# Editing a minibinder against a GntR family regulator

The target was a GntR family transcriptional regulator from Acetobacteraceae.

Target sequence: MPNAAERAYQVIRDRILRGGFAPGAPLREEMLASEIGVSRTPVRDALRRLLADGLVESTRNQGSFVANLRPEELADEFELRALLEGHAARKAATRITPEELAEMEALAERMERVDPAAEAGISAFSDLNGEFHAVLARASRSRRLEGMLRRLVAMPLVLLKEYRLQQRVGIERSNRQHREILAALSAGNPEWAALATSAHIISTTPRDLLRDGAA

Starting binder sequence: RRLDDDERYDDFLDEFEALWREFDRDFQLVLALLKADHKRLRRASSSSGSGSSDVSEEILEAIERALDLFDEVEERFEREFRRLLRRFRR

Structure prediction before any mutation:
């Protein structure tokens, strides 16, 4: 049974995803509450959830805004992800347990079975990919690295899903790259694992967002 | 007295959101510093044209420094959040 906060969350999220707010548009609690027919509290709860989802940004004393991820900033974030995830893979190559490796192998297998032609398949792939990289970060045995990567991986999902649907980001290529990472980890080879992971992240960066930085 | 509880909850949410913004800003600063170090070290590697092993080691050191800074940012956020939670439950 959806409560007022769940209803507010779904209404605002759907409106953002359908383009009903301009990127960077302010999200005024009183106006949203009035439009949805709820009090301010469930709207504030919804906005906090959307902040965690990466669909909303928040600034001191100015409130909440629809996320406006500039292409240069996103490209920079992917470069930093590649650097840090490569480092995590380097550490994980000599630290990963057989159980963690089996977990990653199972996730890779599940990703290989999604239907890439369906939005539900793209969404499932994105979720499983996040789990795959989270296990890798955990296997690095660095709490700091895992925490930092968790924050980086919380980028706006709506932009990534829309980009993948429009640009036909190669799920098949990604699946082959996941297998290369697994091979490097199984071999216990830190530099191979680091390079394979970094290259994978770079290769999945949205093309439009790399335009200014693709030299 | 119910209205007071609602007002305290709204105040809690405002303070949490402000704390989260401060954390996010500090985290973005750590990332900006790592990005700057990375770009500087890549430029230096291109200019030298010699071995890249020393530059690779310096990049790894830059990552470790960023991890140390992130740890400080995260610890401060956790302390402030515990302080906030204690005030709210009072």

All structures and binding effects were computed rather than measured.

## The acidic patch and the strand

Candidate 1 applied E22D/K35L to the starting design. On binder helix 1, E22 had no lasting target contact, while K35 lay against target D76 and L80 and formed a salt bridge with D76. The modeled complex suggested that these edits greatly tightened binding, and the candidate became the current lead. D22 made no lasting contact either, and L35 rested against target D76, E79 and L80. Nonpolar packing may have been worth more here than the salt bridge, though neither edit was tested alone.

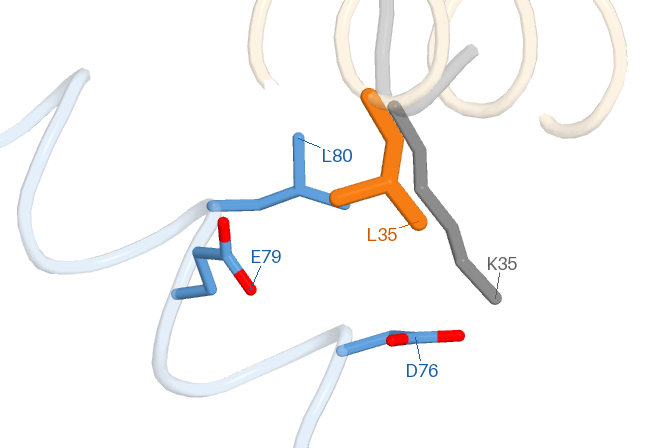
K35L is shown near target D76, E79 and L80, with the old side chain gray, the new one orange and target residues blue. Dashes in these pictures mark polar contacts in a single prediction; some don't hold up in repeat predictions, and the text doesn't count them.

Candidate 2 carried W20Y/R21Q. Binder W20 touched target L51 and A52, while R21 lay along the target strand at S58 and T59, hydrogen bonding to S58. The variant's predicted binding paralleled that of the current lead, which stayed. Y20 still reached L51 and Q21 still reached S58, which perhaps sufficed.

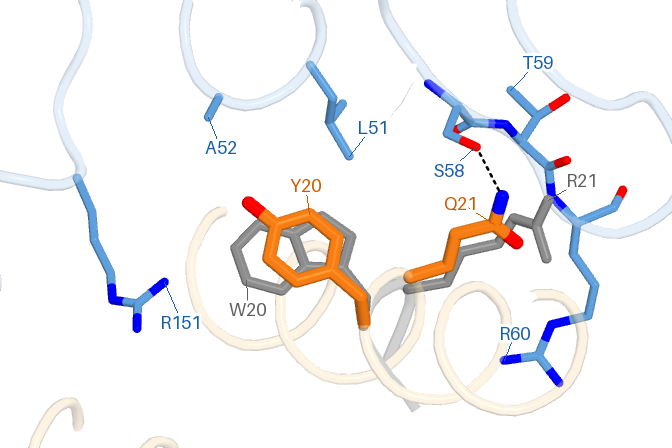
W20Y/R21Q is shown with target L51, A52, S58 and T59.

Candidate 3, W20L/L60T, changed the same tryptophan and a helix 2 leucine that rested on target R90. Computed affinity turned out essentially unchanged, and the edits were set aside. L20 met target R48 and L51, while T60 only grazed target H87 and R90. Both positions seemed to tolerate smaller side chains.

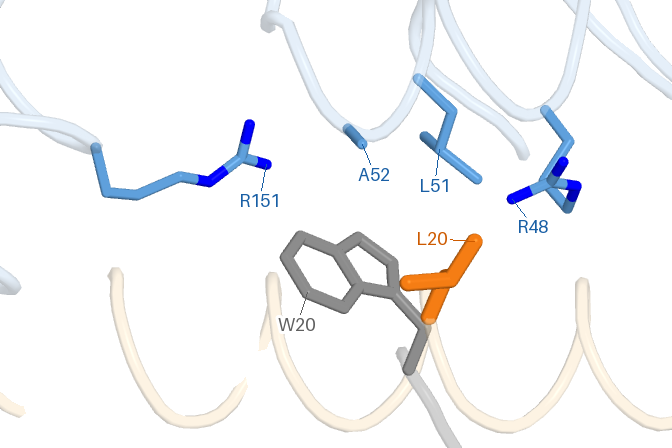
W20L is shown with target R48, L51 and A52.

## The nonpolar helical face and its charged rim

Candidate 4, R21D/I63V, replaced the strand-contacting arginine and a helix 2 isoleucine seated against target L83 and H87. Predicted binding came out far weaker than for the current lead. The binder could not be placed reliably, so its new contacts were unknown. Aspartate may have been too short to reach the strand, or valine may have left a gap beside L83.

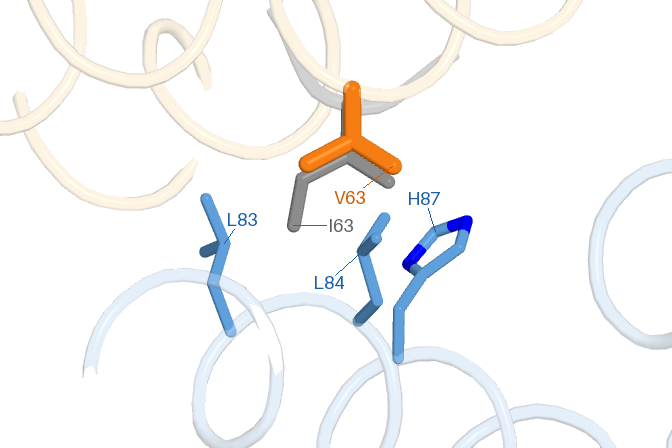
I63V is shown with target L83, L84 and H87.

Candidate 5 made E64D/L67I on helix 2. Binder E64 hydrogen bonded to target H87 and formed salt bridges with K91 and R144; binder L67 touched target R144 and L145. In terms of predicted binding, this was a step backward from the current lead. D64 merely brushed H87, whereas I67 kept leucine's partners and added target M148. Elsewhere, binder I59 reached target L83, and an R144 salt bridge shifted from binder D68 to D71. The shorter acid plausibly fell short of its partners, although isoleucine's branching could also have mattered.

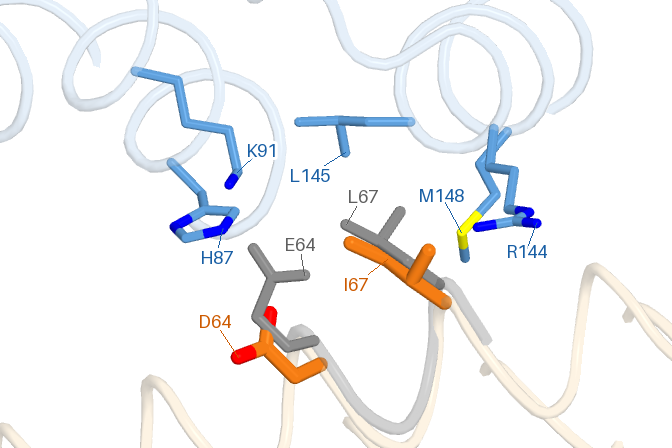
E64D/L67I is shown with target H87, K91, R144, L145 and M148.

Candidate 6 made D10W/F27D on helix 1. Binder D10 paired with the charge of target R44, and F27 covered target M148 and R151. The predicted effect on binding was strongly unfavorable. No dependable arrangement emerged; losing the salt bridge or pressing a carboxylate against methionine could each have been costly.

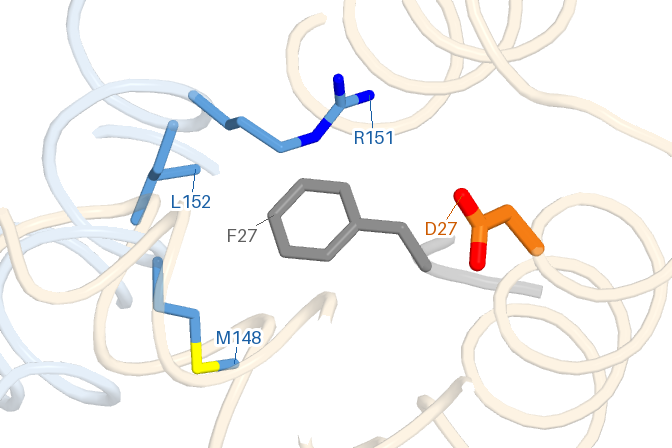
F27D, laid onto the earlier design's pose, is shown with target M148, R151 and L152.

Candidate 7 combined L13F/L31R/E64D. On binder helix 1, L13 touched target R44 and L31 touched target L80, while E64 held its polar network. Modeling suggested that the edits greatly loosened binding versus the current lead. The binder's placement was uncertain. Arginine probably suited the nonpolar L80 surface poorly, and E64D had already accompanied one decline.

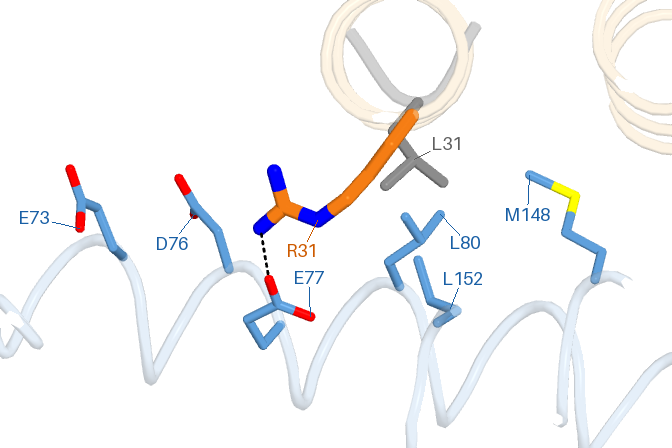
L31R is shown with target D76, L80, M148 and L152.

Candidate 8, L13M/L67K, replaced the binder leucines lying against target R44 and against target R144 and L145, respectively. The variant's predicted binding fell far below the current lead's. Without a trustworthy structure the cause was unclear, but lysine would bring positive charge beside R144 and nonpolar L145.

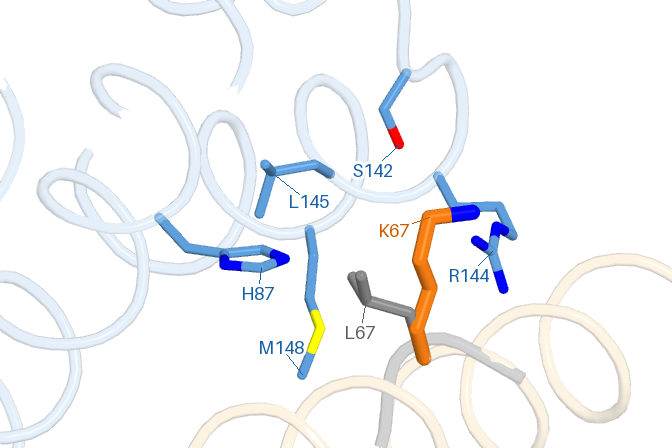
L67K, laid onto the earlier design's pose, is shown with target R144, L145 and M148.

## Along binder helix 1

Candidate 9 carried Q28K/K39R. Binder Q28 had no persistent target partner, and K39 formed a salt bridge with target D76. Predicted affinity turned out higher, making this the current lead. K28 found no steady partner, while R39 bridged to target D76 and E79 and leaned on E79. Arginine's broad charged group may have spanned these acids better, though a contribution from Q28K could not be excluded.

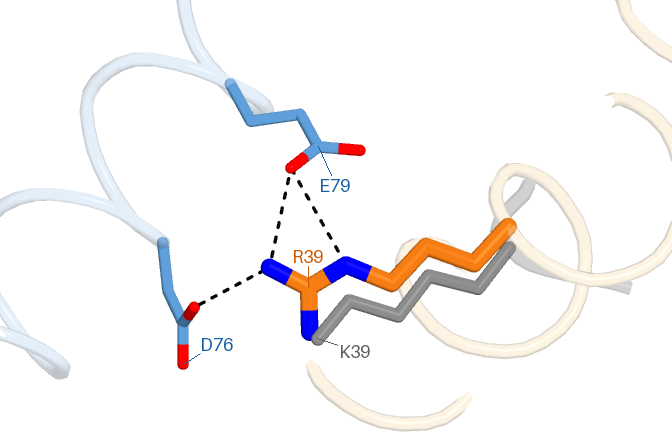
K39R is shown with target D76 and E79.

Candidate 10 carried F16A/V30E. Binder F16 only grazed target R48, as V30 did target M148. With these edits, computed binding came out much weaker than for the current lead. Neither new residue held a target contact, but such small losses did not explain the result. The binder's own packing may have suffered.

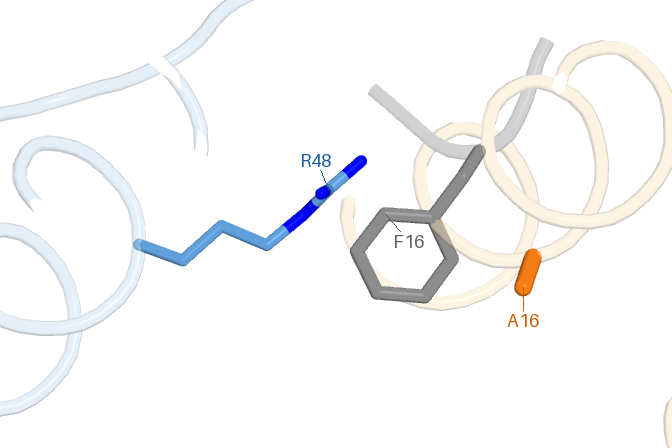
F16A is shown with target R48.

Candidate 11 combined D10Y/H38M/E64N. Binder D10 paired with target R44, H38 hydrogen bonded to target E79 and touched L83, and E64 engaged target H87, K91 and R144. In terms of predicted binding, this was a large step backward. Y10 rested on R44, M38 kept only L83, and N64 just brushed R144. The combined loss of salt bridges and hydrogen bonds was the likely cost.

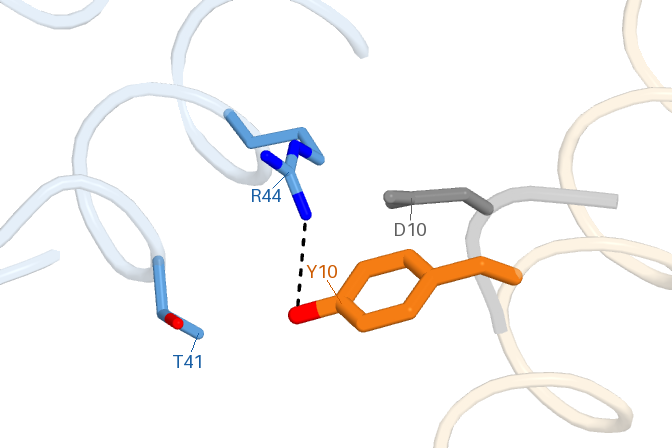
D10Y is shown with target T41 and R44.

## Around target M148 and R151

Candidate 12, E64V/F70H, changed that glutamate and a helix 2 phenylalanine lying across target R144, G147, M148 and R151. The computed effect on binding was strongly unfavorable. No reliable binding geometry was found. Valine could not supply glutamate's polar bonds, and histidine may have been too polar for the M148 surface.

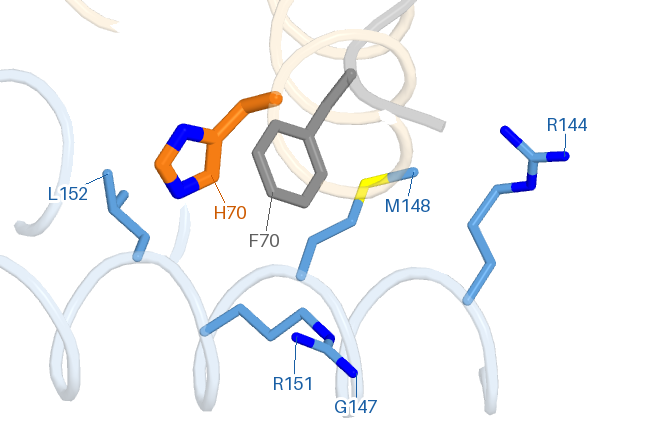
F70H is shown with target R144, G147, M148 and R151.

Candidate 13, W20D/F70Y, altered the same ring and the binder tryptophan on target L51. The modeled complex suggested little change in binding, so the current lead stayed. D20 formed a salt bridge with target R151, while binder E74 lost its own. Y70 still covered target R144, G147 and M148. Tyrosine apparently stood in for phenylalanine, and the exchanged bridges may have balanced.

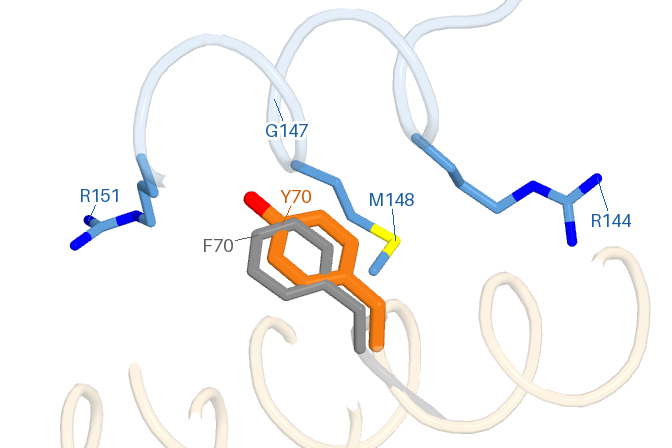
F70Y is shown with target R144, G147, M148 and R151.

Candidate 14, W20Y/F70I, started from those same contacts. The variant's predicted binding greatly underperformed the current lead's. Y20 retained target L51, but I70 touched only target M148. Binder L31 also reached M148, and binder D71 gained a bridge to target R144. Since W20Y had appeared tolerable earlier, losing the flat ring at position 70 was the likelier cause.

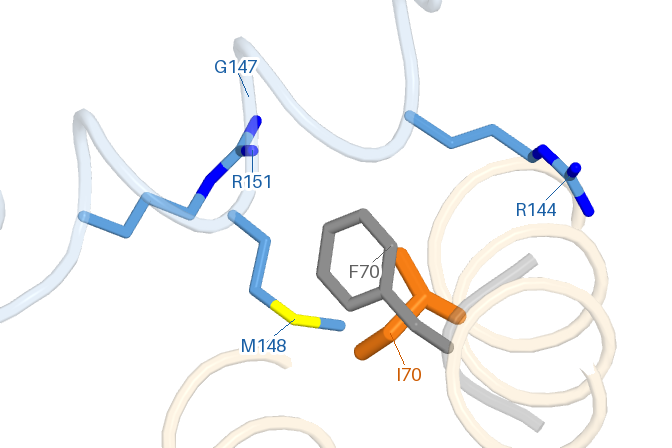
F70I is shown with target R144, G147, M148 and R151.

Candidate 15 made F23M/L34F on helix 1. Binder F23 leaned on target R151, and L34 nestled among target L80, L83 and L84. Predicted affinity turned out far lower. The complex could not be modeled with confidence. Phenylalanine might have crowded the leucine cluster, or methionine might have covered R151 less well than a ring.

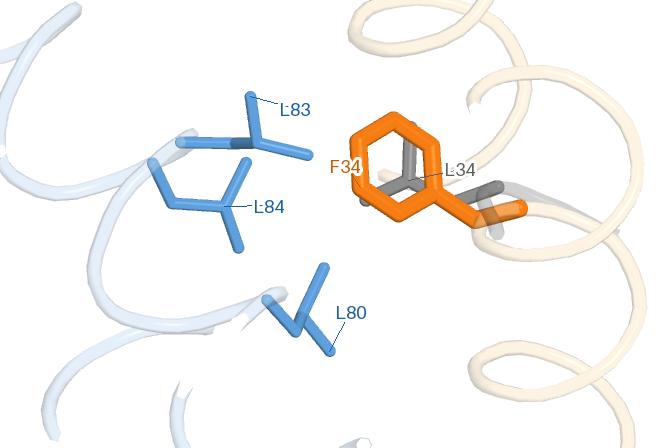
L34F is shown with target L80, L83 and L84.

## The target helix bearing R44 and R48

Candidate 16 combined L13W/E17L/L60I. Binder L13 now touched target R48, E17 bridged to R48 and hydrogen bonded to target S58, and L60 rested on target R90. With these edits, predicted binding came out stronger than for the current lead, and they were kept. W13 lay against target R44, L47 and R48 and hydrogen bonded to target E29. L17 skimmed target L51 and S58, I60 retained R90, and binder F70 lost contact with target R151. Tryptophan's broad ring and NH donor plausibly helped, although no edit was isolated.

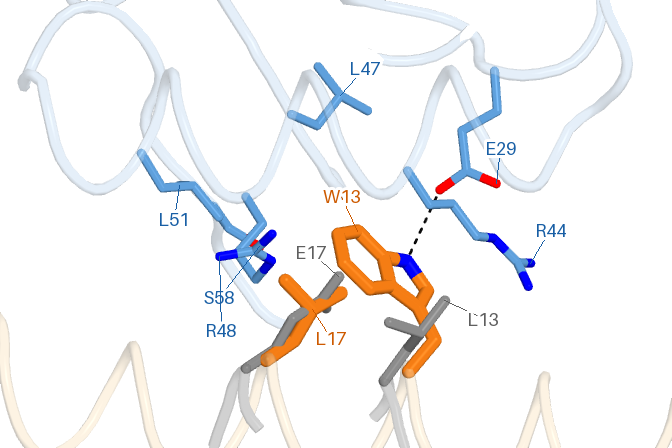
L13W/E17L is shown with target E29, R44, L47, R48, L51 and S58.

## The whole interface

Candidate 16 was the best design, predicted to bind far better than the start. It carried L13W/E17L/E22D/Q28K/K35L/K39R/L60I.

Final sequence: RRLDDDERYDDFWDEFLALWRDFDRDFKLVLALLLADHRRLRRASSSSGSGSSDVSEEIIEAIERALDLFDEVEERFEREFRRLLRRFRR

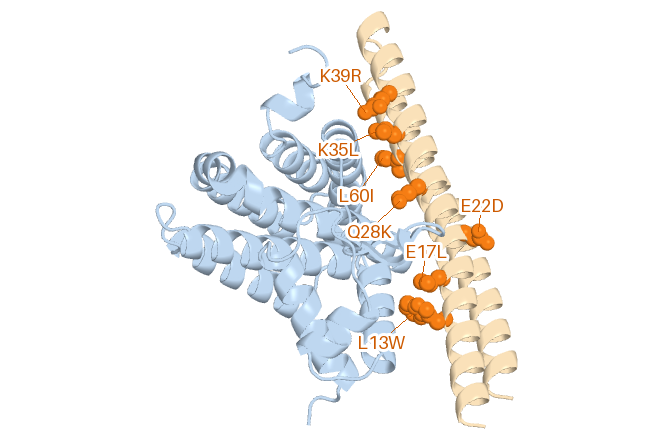
The final complex is shown with the target pale blue, the binder pale orange and side chains differing from the start as orange spheres.

The predictions favored a nonpolar center: aliphatic binder residues at 31, 34, 35, 63 and 67 against target L80, L83, L84 and L145, and aromatic rings at 23, 27 and 70 around target M148 and R151. Around it, they favored complementary charges, with binder R39 facing target D76 and E79, binder E64 reaching target K91 and R144, and binder D10 facing target R40 and R44. The favored design also placed binder W13 by target E29 and R48, while binder positions 20 and 60 appeared permissive.

Because edits came in groups, the cautions remained inferences. The predictions disfavored designs that put charge at binder positions 27, 30, 31 or 67, shortened or neutralized E64, enlarged L34, or removed the ring at 16 or 70.